Researcher: The target is a Paenibacillus peptidase, or possibly one domain of it: MKPIFLTANGLNHQEVVNAFSTMISHYLNMNKAIIITTADKEYKEKNYHAENTYKLLFSMGFKAVDFIDIEFDDPQKLRQYDLIYINGGNPFYLLHHLRNSKTNTILTELRDKSIIVGHSAGAAVLGTSIKHAMMLHPEWNDINIEDFTGLKLIDKVILPHSNRYQELDERVKDLNPILLEDNNYMIF

The starting design is an 86-residue minibinder: METPSEQLRDLADQLEHMLKTEYINPPSSFDDVENAVAFFSDQSPELAAAYEEYQAMKNAGKVSVEAIKEFIAGLRAKADEVEAKE

Predicted complex (target, then binder):
């Protein structure tokens, strides 16, 4: 079974980079990685985090690192990769396209075959639901999705960037979420 | 390959995007801005100078949302200046 790696702020903090690199080193044949850039509607692969992750993955020994935008590209391509990195951005936009493209089904099928990395919104969608994002940031749901069901690869709600909230909405607290701070990670 | 003026404008646009979308709160979240400026600083001497300017602002304890907005405006002004010489 391959791990799921969760990060709130990506590969920006050395402690997170070290943990990620150590995890990767335990597996043979980590040759191809792909970064899903869909969540940042405006910048896609030009997003700073996407470019930073791209360079770091090569430095860790991947022989190929690609970008994919599942809004427009064929998600079956994901089946060719040893590591799949889901970049951050708008969680509602990301979840919509994960379902619309059937990438949610593909990622579930790949759970035991590929390392899946969730970054920010990419972490949140791997949980049971993103309804906490609707409670905290209803204005981000500008495409008006109504079904907030996550991919359920992790059996909890995941709140990335939890250190950025001075006071959490009680409805969010009642969800008993995983609180993922900017410089922390979790491995499942 | 992008020109130095295009690189300066792209950085300015990316930082402005970060301020709008990533919920940067003054005491805890400017690391992404600094990291982005540092990350792109290798592309050209103009971007390296922008990173030195950002570091000077940080070392003086002057980083704020308003200071970053002024830094962004400065990047665009520098881009205009550089473009005239290209």
């Amino acid at each position: 079974m391959k791990p799921i790696f969760l990060t709130a702020n990506g590969l920006n903090h050395q402690e997170v980079v070290n943990a990620f690199s150590t995890m990767i080193s335990h597996y043979l044949n980590m040759n191809k990685a792909i970064i899903i850039t869909t969540a940042d509607k405006e910048y896609k692969e030009k997003n700073y985090h996407a470019e930073n992750t791209y360079k770091l993955l090569f430095s860790m020994g991947f022989k190929a690192v690609d970008f994919i935008d599942i809004e427009f590209d064929d998600p079956q391509k994901l089946r060719q990769y040893d590591l799949i990195y889901i970049n951050g951005g708008n969680p509602f936009y990301l979840l919509h396209h994960l379902r619309n493209s059937k990438t949610n089904t593909i990622l579930t099928e790949l759970r035991d075959k590929s390392i899946i990395v969730g970054h920010s919104a990419g972490a949140a969608v791997l949980g049971t639901s993103i309804k906490h994002a609707m409670m905290l940031h209803p204005e981000w749901n500008d495409i008006n999705i109504e079904d907030f069901t996550g991919l359920k690869l992790i059996d909890k709600v995941i709140l990335p960037h939890s250190n950025r909230y001075q006071e959490l909405d009680e409805r969010v607290k009642d969800l008993n979420p995983i609180l993922l701070e900017d410089n922390n990670y979790m491995i499942f | 390959m992008e020109t130095p003026s295009e690189q300066l404008r792209d950085l300015a646009d990316q930082l402005e995007h970060m301020l709008k979308t990533e919920y940067i709160n003054p005491p805890s979240s400017f690391d992404d801005v600094e990291n982005a400026v540092a990350f792109f600083s290798d592309q050209s001497p103009e971007l390296a100078a922008a990173y030195e300017e950002y570091q000077a602002m940080k070392n003086a304890g002057k980083v704020s949302v308003e200071a970053i907005k002024e830094f962004i405006a400065g990047l665009r002004a520098k881009a205009d200046e550089v473009e005239a010489k290209e």

Where do they meet?

Modeller: The binder's first two helices and their connecting loop cover the target's helical Y48, H49, E51, N52 and K55. The site extends to target N9 and N12, the loop carrying D40 and Y43, and a patch around H137, W140 and R164. Every structure here, and every gain, loss or tie, is computed rather than measured.

Researcher: What does A36→D do, in the binder's second helix?

Modeller: It is predicted to destabilize the complex severely. A36 rests against target Y48, and with aspartate there the binder has no reliable placement. Probably a larger, charged group is hard to accommodate against that ring.

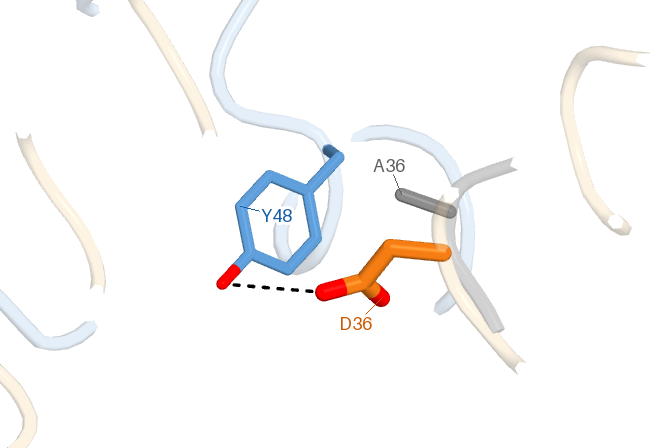
A36→D beside target Y48, with the old side chain gray, the new one orange and target residues blue. Each close-up shows one of several predicted models, with close polar atoms joined by dashes; only those that persist from model to model count as bonds in the text.

Researcher: And D13→E in the first helix, together with F39→R?

Modeller: That mutant comes out behind in the prediction. D13 makes a backbone hydrogen bond with target Y43, while F39 lies against target Y48, E51, N52 and K55. The mutant's position is too uncertain to read contacts from. Trading a flat ring for a flexible charge may be costly, but the edits cannot be separated.

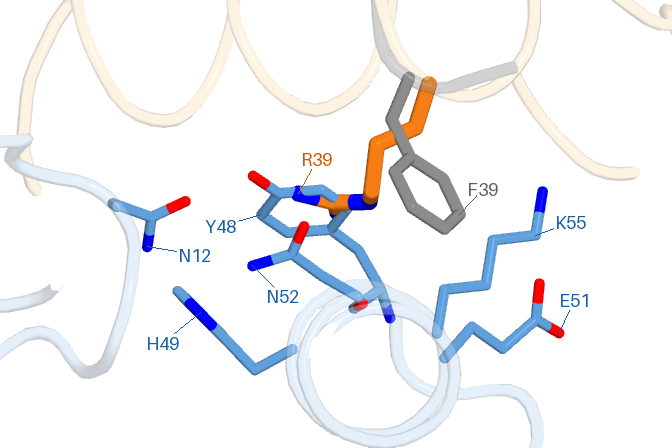
F39→R, with the mutant laid onto the earlier design's pose, near target N12, Y48, H49, E51, N52 and K55.

Researcher: What about P27→E, at the start of the second helix?

Modeller: The edit is predicted to be helpful, and it enters the working design. Neither proline nor glutamate keeps a consistent contact with the target. Binder E22 gains a salt bridge with target R164, so the effect may be indirect, perhaps through a change in how the neighbouring loop sits.

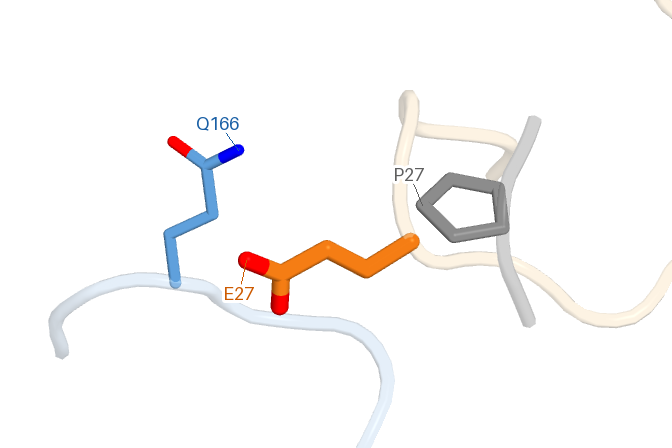
P27→E with target Q166.

Researcher: How does F39→L fare?

Modeller: It is predicted to be harmful, so F39 stays. Leucine reaches the same target residues, Y48, E51, N52 and K55, but presumably covers them less well than a broad ring. Elsewhere, binder H17 loses its hold on target D40 and the E22 salt bridge disappears, although binder E2 and Y23 find new contacts.

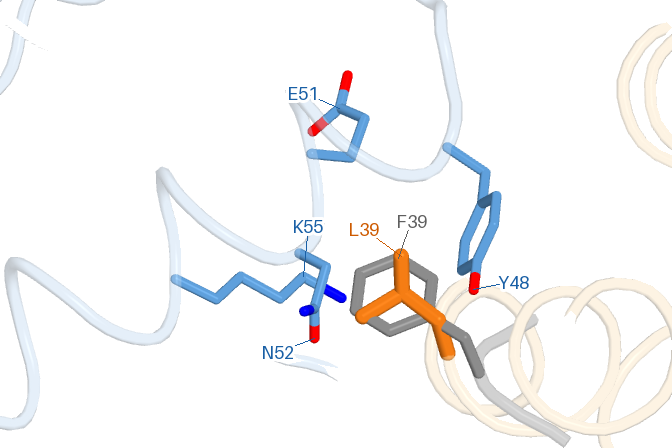
F39→L against target Y48, E51, N52 and K55.

Researcher: Take N25→Y in the loop with D32→V in the second helix.

Modeller: This pair comes out ahead in the prediction, and both edits join the working design. Position 25 only grazes target R164, before and after. D32 gives up a hydrogen bond to target N9 and a salt bridge with R164, and valine simply nestles against N9. Binder E22 trades its own salt bridge for contact with target H49 and a backbone hydrogen bond with R164, which binder S29 also bonds to. A nonpolar group may suit position 32, though this mutant cannot assign the credit.

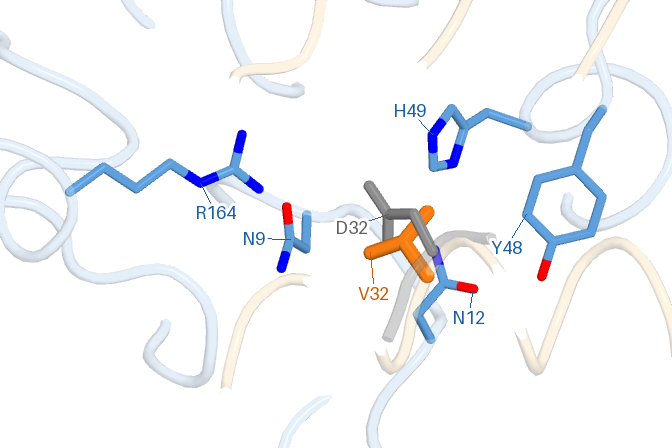
D32→V among target N9, N12, Y48, H49 and R164.

Researcher: What happens with E22→V in the loop?

Modeller: The prediction is essentially unchanged, and the working design keeps E22. Glutamate hydrogen-bonds to target H49 and, through backbone, to R164, whereas valine just leans on R164. Binder S29 gains a bond to target N9, while D13 loses its bond with target Y43. The glutamate's bonds appear dispensable, or at least replaceable.

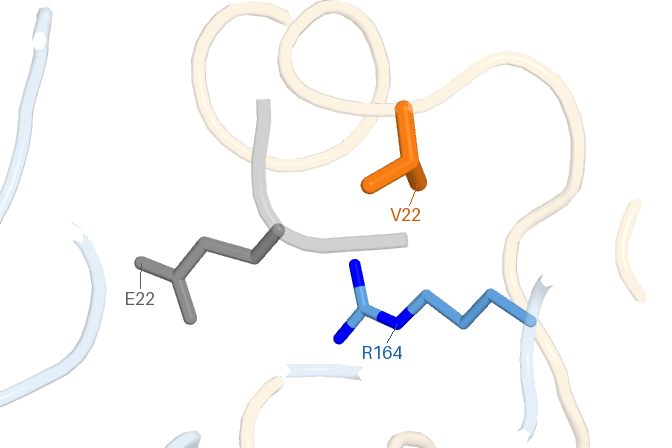
E22→V beside target R164, with the old binder laid onto the new pose.

Researcher: And F39→L on the present working design?

Modeller: Here it falls far behind in the prediction. Leucine again meets the same target residues as phenylalanine, but binder F40 loses contact with target Y48. The ring at 39 may help seat its neighbour as well as cover the target's helix.

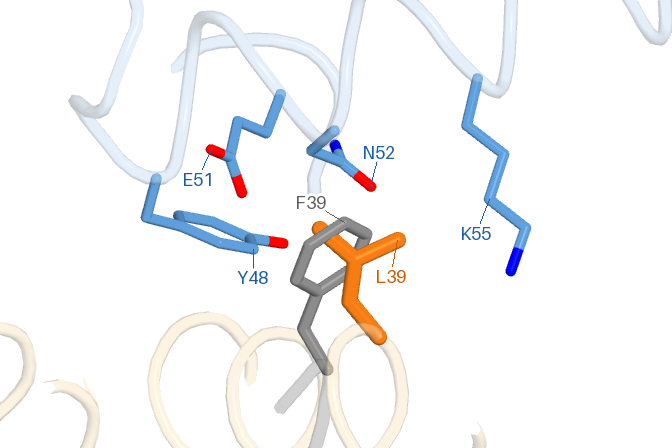
F39→L with target Y48, E51, N52 and K55.

Researcher: What of E22→K combined with V32→I?

Modeller: Together they are predicted to be very harmful. Lysine loses the bond to target H49 and brings a positive charge close to R164. Isoleucine touches target N12 as well as N9, while binder N35 loses its hydrogen bond to N12. Charge repulsion and crowding are both plausible, and either edit could be responsible.

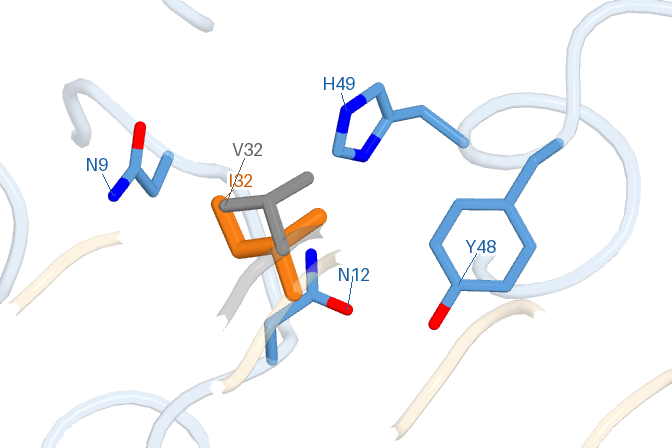
V32→I near target N9, N12, Y48 and H49.

Researcher: How about Y23→M, also in the loop?

Modeller: Methionine is predicted to stabilize the complex and is carried forward. Tyrosine hydrogen-bonds to target H137 and lies against H137 and W140. Methionine gives up that bond but keeps both packing contacts and the backbone bond with R164, and it now fits against R164 and Y165 too. Its flexible, nonpolar chain probably follows this patch better than a rigid ring.

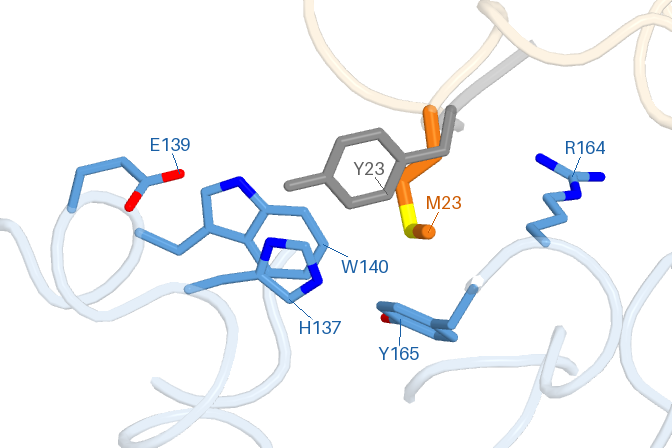
Y23→M among target H137, E139, W140, R164 and Y165.

Researcher: Suppose V32→D restores the original aspartate.

Modeller: The mutant comes out far behind in the prediction. Valine by now only brushes target N9, Y48 and H49, and aspartate recovers the hydrogen bond to N9 and the salt bridge with R164. Yet binder P26 and S29 lose contact with R164, and N35 loses its bond to the backbone of target N12. The charge may be costly to shield from water, or may disturb better contacts. This single edit supports valine's part in the earlier paired gain.

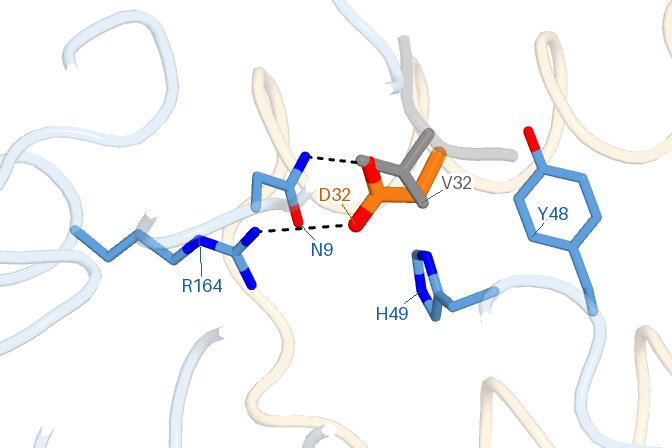
V32→D near target N9, Y48, H49 and R164.

Researcher: What do S29→G and F39→V do together, both in the second helix?

Modeller: They are predicted to destabilize the complex greatly. Glycine loses serine's contact with target R164. Valine still touches target E51, N52 and K55 and adds a backbone bond with K55, but misses Y48. The binder shifts, with D13 losing its bond to target Y43 and H17 leaving target D40. Both replacements are smaller and less suited to helices, so either could contribute.

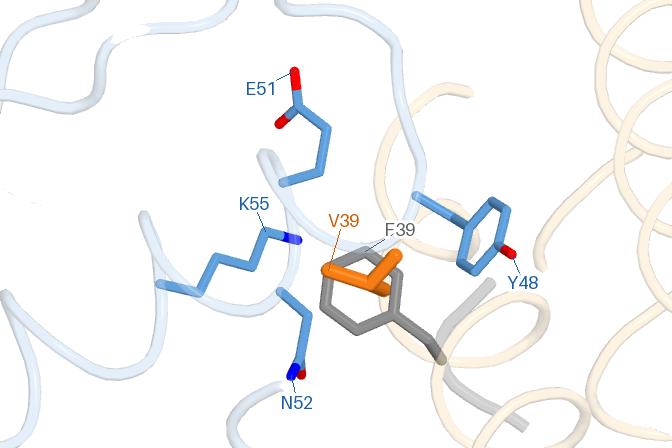
F39→V with target Y48, E51, N52 and K55.

Researcher: And Q14→F with H17→Q, in the first helix?

Modeller: A large loss is predicted, and the binder's placement becomes unreliable. In the working design, Q14 hydrogen-bonds to the backbone of target K46 and Y48, which a phenylalanine side chain cannot do. H17 bonds to target D40 and lies against D40, E42 and Y43. Disrupting these polar anchors is a likely cause, though their separate shares are unknown.

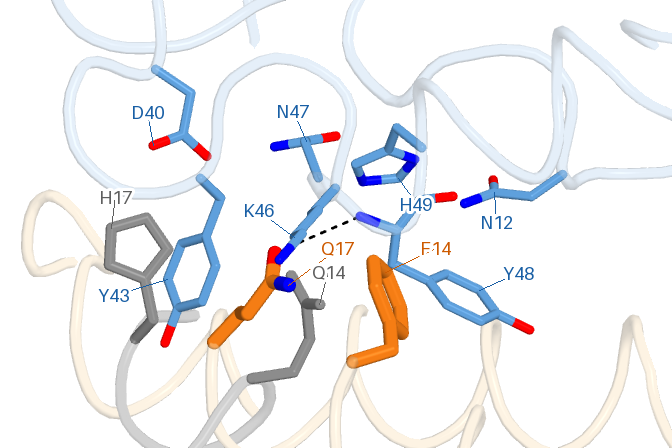
Q14→F and H17→Q near target N12, D40, Y43, K46, N47, Y48 and H49.

Researcher: What about E22→Q with D31→A in the second helix?

Modeller: The prediction puts this mutant far behind. Glutamine keeps none of E22's contacts with target H49 and R164, and binder M23 slips off target W140. Position 31 only skims target H13 either way. Since valine is tolerated at 22, losing the charge there is not enough to explain this, and the cause remains unclear.

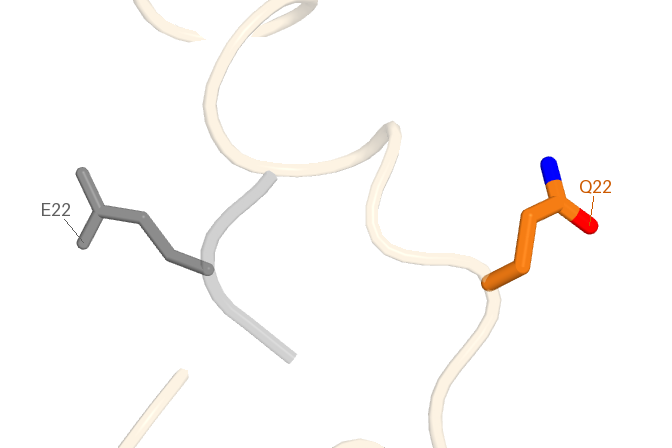
E22→Q, with the old binder laid onto the new pose and no target residue close enough to draw.

Researcher: How does the binder's D42→E fare, further along the second helix?

Modeller: It is predicted to be harmless but no real help, so D42 stays. Aspartate has no lasting target contact, while the longer glutamate forms a salt bridge with target K55. Binder Y25 also gains a bond to the backbone of target R164. Water may compete for such peripheral contacts, leaving little net benefit.

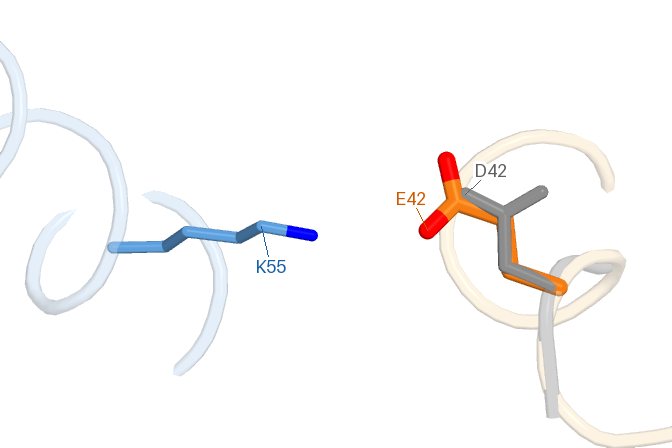
D42→E with target K55.

Researcher: And E22→D together with M23→F?

Modeller: The pair is predicted to be harmful. Aspartate preserves the bonds with target H49 and R164. Phenylalanine, however, merely grazes R164, losing methionine's contacts with target H137, W140 and Y165. That points toward position 23, although neither edit is isolated.

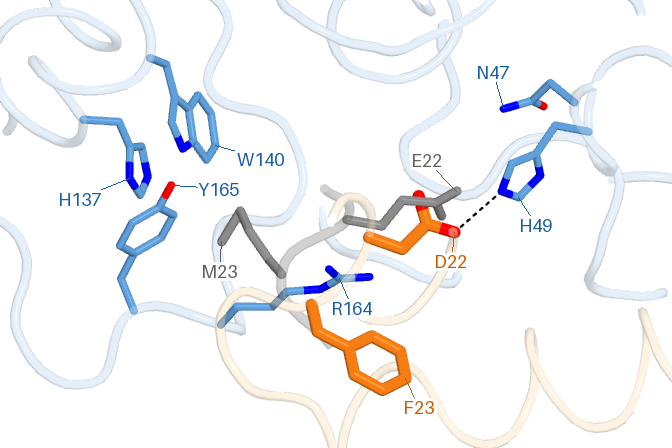
E22→D and M23→F near target N47, H49, H137, W140, R164 and Y165.

Researcher: Which design is best overall?

Modeller: The one carrying Y23→M, N25→Y, P27→E and D32→V. It comes out far ahead of the start in the prediction, with a confidently modelled interface.

Its sequence is: METPSEQLRDLADQLEHMLKTEMIYPESSFDVVENAVAFFSDQSPELAAAYEEYQAMKNAGKVSVEAIKEFIAGLRAKADEVEAKE

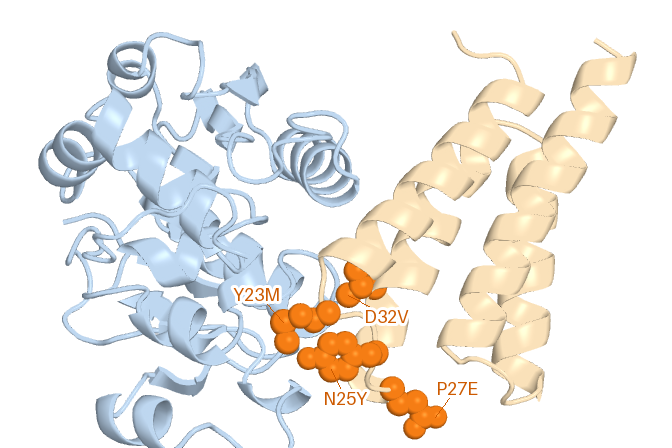
The whole final complex, with the target pale blue, the binder pale orange and side chains that differ from the start as orange spheres.

Researcher: So what does this target want from a binder?

Modeller: The predictions favor nonpolar cover around target Y48, from a small A36 and aromatic F39 and F40. They favor flexible M23 against the target's H137, W140, R164 and Y165, and a compact, uncharged valine at 32. Polar Q14 and H17 appear to anchor the first helix, though they are only changed together. Binder P26 and S29 rest against target R164, N35 bonds to target N12, and E27 seems to help indirectly. Position 22 accepts glutamate or valine.

The predictions argue against aspartate at 32 or 36, against shrinking F39, and, less firmly, against a positive charge beside target R164. An added salt bridge is no assurance of a gain here, especially when the packing around it is lost.